The site on CheW, a chemotaxis protein from Pigmentibacter, posed a problem of mixed chemistry. It consists largely of β-strands, where hydrophobic side chains lie among charged ones and backbone groups are open to hydrogen bonding. A binder has to cover the greasy parts while accommodating the polar ones.

Target sequence: MNKEKEQEILKKRAIELSISLDEEKNNFETIEIVEFRLSDERYAIESTSVREVYSLKEFTQLPSIPKYILGIMNIRGEIVTVVDLKVLFEIPKKELQNLQKVIVIEQNNLVLGILVDNIIGVYLQNINDIKLGIPTLTDIRSEFLLGVTKDQLVIIDAIKFINEIKLC

The starting design was a helical minibinder of 74 residues: HLSVGAKILLFRASEYLEEKGLKIVVKTKEEGLELIKEALKEQYGEDPDEVLKRGFSPKDVEEAAEEIVRIYSQ

Every structure and every effect on binding described here was computed by a prediction model, and none was measured. A script chose the mutations, making each on the parent sequence, the best design up to that point.

## Round 1: K7H

Lys7, in the binder's first helix, hydrogen-bonded to the backbone of target Arg51. K7H was predicted to leave binding essentially unchanged, and the parent sequence was kept. Histidine rested against target Glu52 and bonded to the backbone of Val53, while a backbone hydrogen bond appeared between binder Gln43 and target Asn98. One bond to the strand may simply have substituted for another.

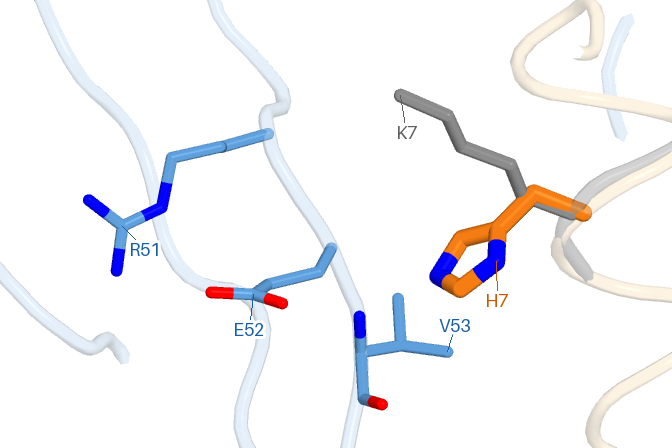
K7H beside target Arg51, Glu52 and Val53, with the old side chain gray, the new one orange and target residues blue. Dashes in these pictures mark polar contacts in a single prediction; only those that persist from model to model count as bonds in the text.

## Round 2: V4A

Val4, a turn earlier, sat against target Ser47 and Val50. Shortening it with V4A was predicted to impair binding, so valine stayed. The variant could not be placed reliably on the target, but alanine was plausibly too small to cover this patch.

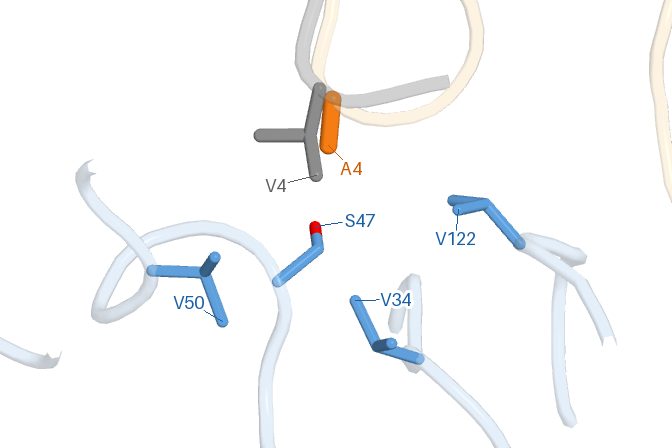
V4A laid onto the parent's pose, with target Val34, Ser47, Val50 and Val122.

## Round 3: R12Q

Binder Arg12 hydrogen-bonded to target Asn118 and the backbone of Ile119, and lay near the positive Lys101. R12Q was predicted to improve binding greatly and became the parent sequence. Glutamine made no consistent target contact in this model, and binder Glu15 switched its salt bridge from target Lys101 to Lys57. Relief of charge repulsion probably outweighed the lost hydrogen bonds.

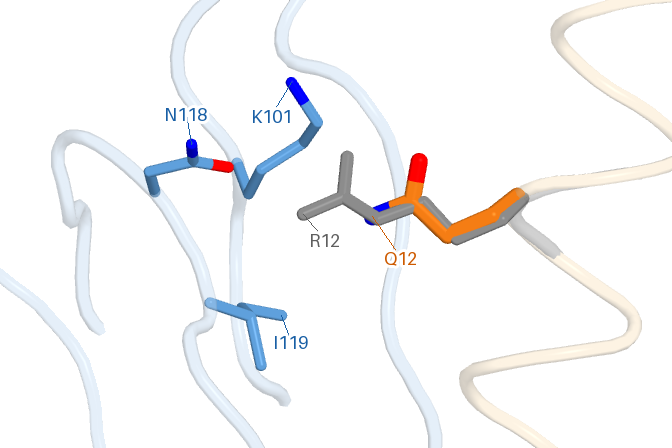
R12Q with target Lys101, Asn118 and Ile119.

## Round 4: E15A

Binder Glu15 now paired with target Lys57 and hydrogen-bonded to Ser55. E15A was predicted to impair binding and was dropped. Alanine only grazed Ser55, and binder Ile8 lost contact with target Val53. A methyl group can replace neither of the carboxylate's interactions, which likely explains the cost.

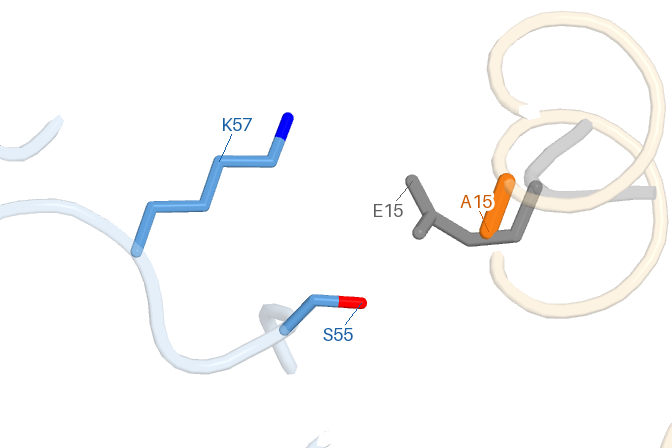
E15A with target Ser55 and Lys57.

## Round 5: F56L

Phe56, in a binder loop, lay against target Gly121. For F56L, the prediction was severely impaired binding, and phenylalanine was retained. No dependable binding arrangement emerged. Glycine leaves the strand backbone exposed, and a flat ring may cover such a surface better than a branched chain.

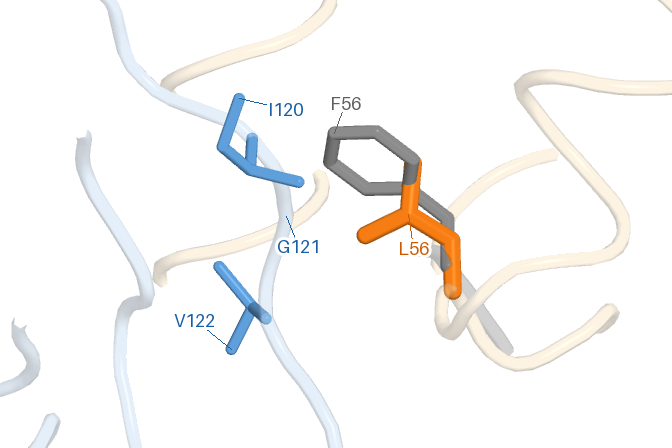
F56L laid onto the parent's pose, with target Ile120, Gly121 and Val122.

## Round 6: Y44H

Tyr44, in the binder's second helix, touched target Asn118 and Ile119 and hydrogen-bonded to the latter's backbone. Y44H was predicted to improve binding and was carried forward. Histidine settled against target Ile120 instead. The smaller ring may have fitted the strand more comfortably, even without tyrosine's hydrogen bond.

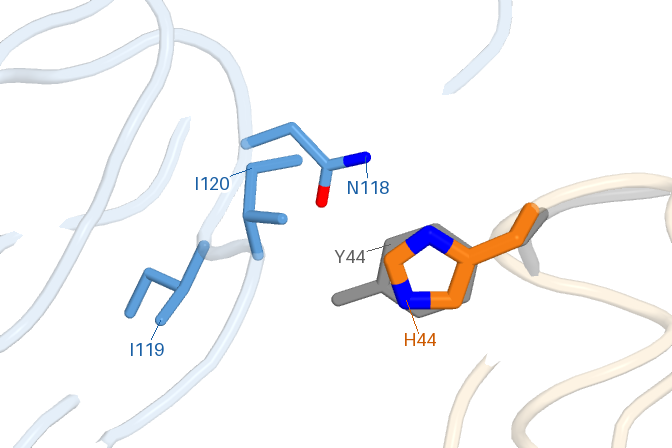
Y44H with target Asn118, Ile119 and Ile120.

## Round 7: Q43H

Binder Gln43 leaned on target Asn98, shared a backbone hydrogen bond with it, and also bonded to Asn118. Q43H was set aside, being predicted to impair binding. Histidine touched and bonded to Asn118 but lost Asn98, and binder Glu15 swung from target Lys57 back to Lys101. A rigid ring perhaps could not span both asparagines as the flexible amide had.

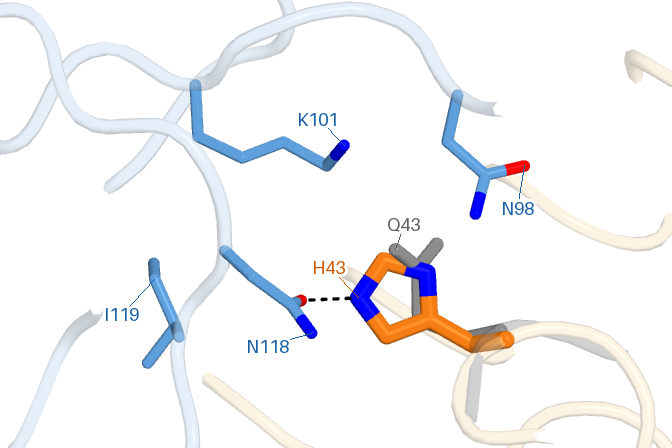
Q43H with target Asn98, Lys101, Asn118 and Ile119.

## Round 8: Q12A

In the current parent sequence, Gln12 just brushed target Ile119. Q12A was predicted to impair binding, so glutamine remained. Alanine made no lasting contact, and binder Gln43 lost its hydrogen bond to target Asn118. Removing arginine's charge was apparently only part of the story at this position, as glutamine may also support nearby polar contacts.

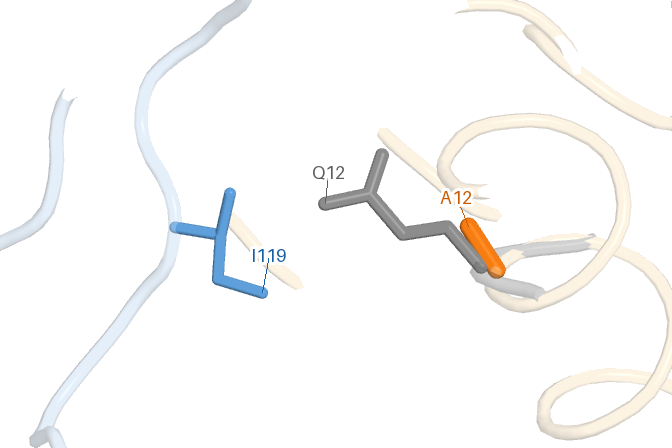
Q12A with target Ile119.

## Round 9: H1S

His1, at the binder's amino terminus, had no regular contact with the target. H1S was predicted to improve binding and joined the parent sequence. Serine did not engage the target either, so the contacts do not explain the gain.

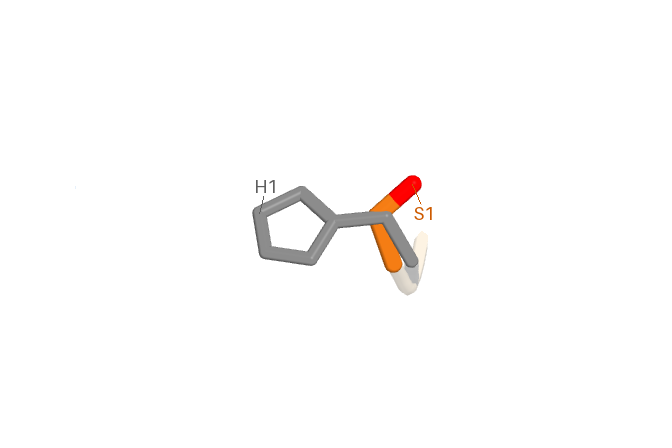
H1S, with no target residue close enough to be drawn.

## Round 10: K7E

Binder Lys7 still bonded to the backbone of target Arg51. The charge reversal K7E was predicted to impair binding and was discarded. Glutamate made only glancing contact with Arg51. Its carboxylate cannot donate a hydrogen bond to a backbone carbonyl, and the nearby target Glu52 may have repelled it.

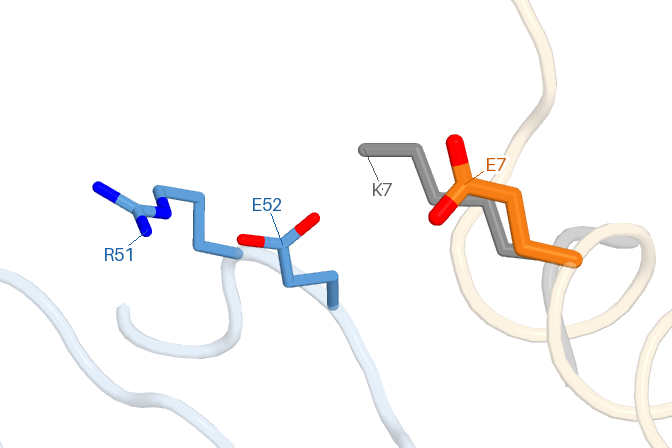
K7E with target Arg51 and Glu52.

## Round 11: H44Y

Binder His44 rested on target Ile120, and H44Y restored the original residue. The reversal was predicted to impair binding, leaving histidine in place. Tyrosine regained its bond to the backbone of Ile119 but gave up Ile120. As in round 6, the fit of the ring seemed to matter more than that bond.

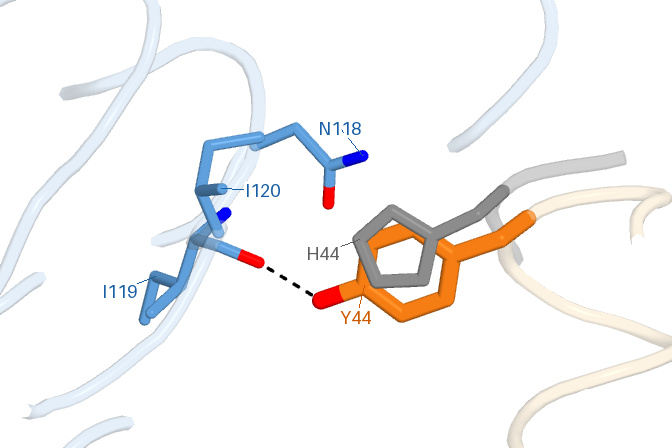
H44Y with target Asn118, Ile119 and Ile120.

## Round 12: V51S

Val51, in the binder's third helix, made no persistent target contact. With V51S, binding was predicted to improve, and the mutation was adopted. Serine likewise stayed clear of the target. An effect on the binder's own shape is possible, but the contacts offer no explanation.

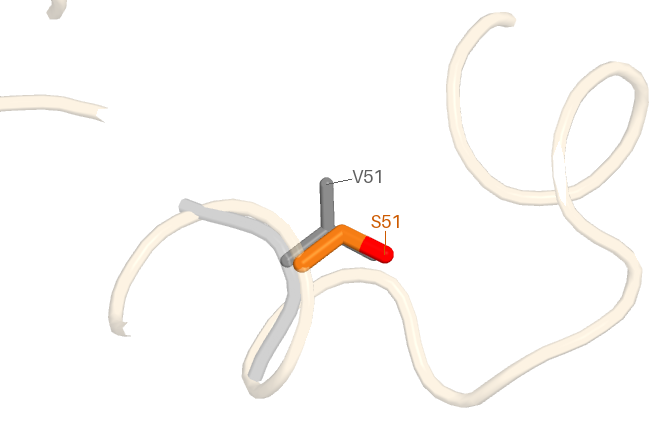
V51S, with no target residue near enough to be shown.

## Round 13: Q43K

By now binder Gln43 lay against target Asn98 and Asn118 and hydrogen-bonded to Lys101 and Asn118. Q43K was predicted to impair binding and was not kept. Lysine lost those contacts and brought a positive charge near Lys101, probably creating a repulsion like that inferred for binder Arg12.

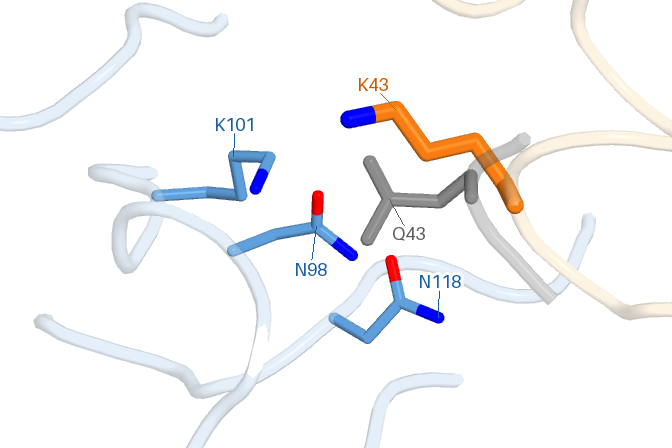
Q43K with target Asn98, Lys101 and Asn118.

## Round 14: F56I

Binder Phe56 covered target Ile120 and Gly121. F56I was predicted to impair binding sharply, and the parent sequence stood. Isoleucine touched target Tyr123 instead, and the interface rearranged. Binder Gln12 and Gln43 bonded to the backbones of target Ile120 and Ile119, respectively, and binder Arg54 bonded to Tyr123. Meanwhile Gln43 lost target Asn98 and Lys101, and binder His44 lost a hydrogen bond it had acquired with Asn118. Together with F56L, this suggested that hydrophobicity alone could not replace the flat ring.

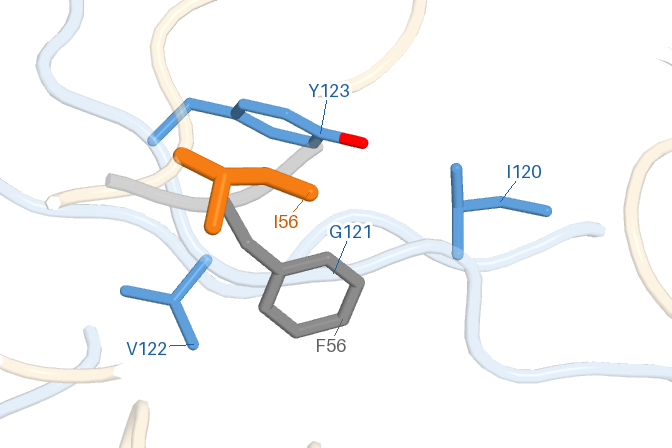
F56I with target Ile120, Gly121, Val122 and Tyr123.

## Round 15: S57V

Ser57, in the same binder loop, lightly touched target Val122. S57V was predicted to impair binding, so serine stayed. Valine's contact was just as faint. Binder Val4 and Ile8 gained contact with Val122, but Gln43 parted from target Asn98 and Lys101. The branched side chain may have shifted the binder at the expense of those contacts.

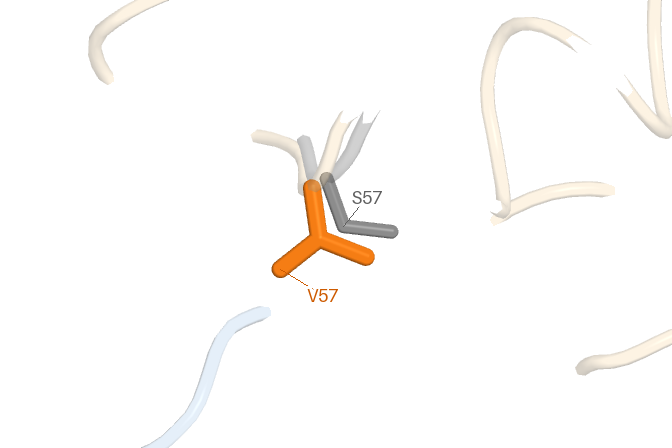
S57V, with no target residue close enough to appear.

## Round 16: D60W

Asp60, in the binder's fourth helix, sat near the similarly charged target Glu32. D60W was predicted to impair binding heavily and was rejected. Tryptophan lay against Glu32 and Val122, and binder Arg54 met target Tyr123. However, binder Gln43 lost target Asn98 and Lys101, and His44 lost its bond to Asn118. The bulky ring likely displaced the binder, costing more than the removal of a like charge could repay.

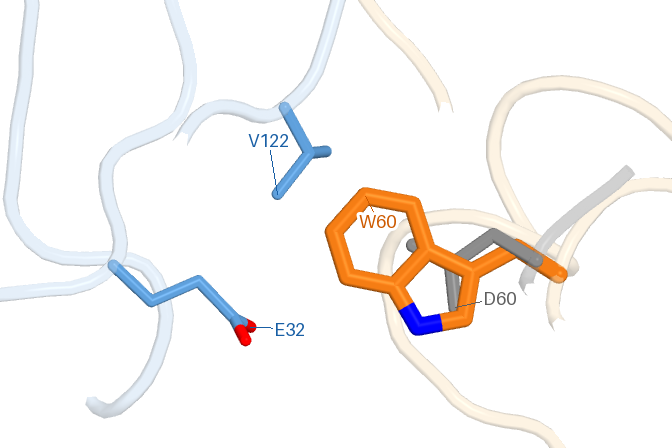
D60W with target Glu32 and Val122.

## Round 17: K7M

Binder Lys7 had kept its bond to the backbone of target Arg51. K7M, similar in length but uncharged, was predicted to impair binding and was left out. Methionine lay along Arg51 and Glu52, and binder Val4 reached target Val122, but Gln43 lost its bond to Lys101. Of the replacements at position 7, only histidine preserved predicted binding, suggesting that the position needs a hydrogen-bond donor.

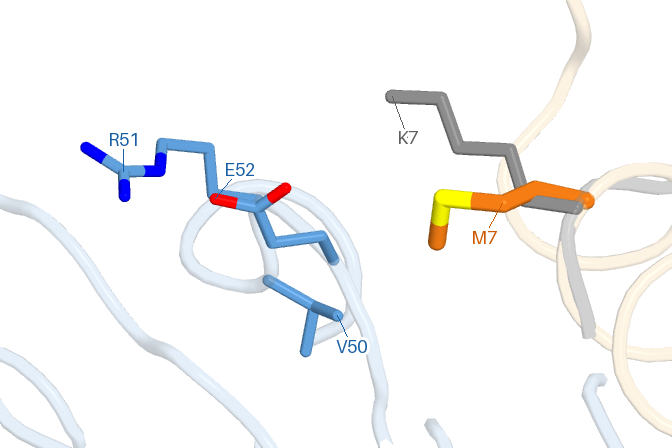
K7M with target Val50, Arg51 and Glu52.

## What the predictions favor

The best design was the parent sequence from round 12, carrying H1S/R12Q/Y44H/V51S: SLSVGAKILLFQASEYLEEKGLKIVVKTKEEGLELIKEALKEQHGEDPDESLKRGFSPKDVEEAAEEIVRIYSQ

It was predicted to bind far better than the starting design, and its interface was modelled with confidence.

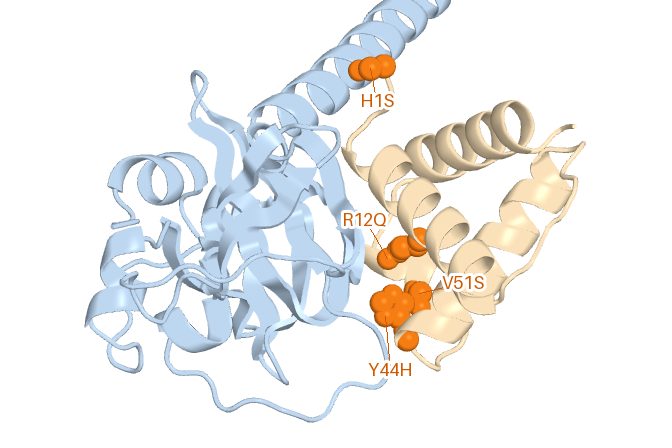
The final complex, with the target pale blue, the binder pale orange and the side chains that differ from the start as orange spheres.

The predictions favored a first helix with a hydrophobic face. Binder Val4 met target Ser47 and Val50, Ile8 met Val34 and Ile119, and Phe11 covered Val53, Tyr54, Ser55 and Lys101, though only Val4 of these was tested. Alongside that face, they favored a donor at position 7 for the target backbone and an acid at 15 for target Ser55 and Lys57. The untested binder Glu18 also paired with Lys57.

Around target Lys101 and Asn118, glutamines were preferred at binder positions 12 and 43, with Gln12 bonding to the backbone of Ile119 in the final model. Histidine was preferred to tyrosine at 44. Further along the strand, the predictions strongly favored phenylalanine at 56 over target Ile120 and Gly121, beside a backbone-to-backbone bond from binder Gly55 to target Val122. Serines at 1 and 51 were favored for reasons the contacts did not reveal.

The predictions argued against positive charge near target Lys101, alanine at binder positions 4, 12 or 15, and branched aliphatic side chains at 56 or 57. They also disfavored tryptophan at 60 and any gain in hydrophobic contact that came at the cost of the polar network around Gln43.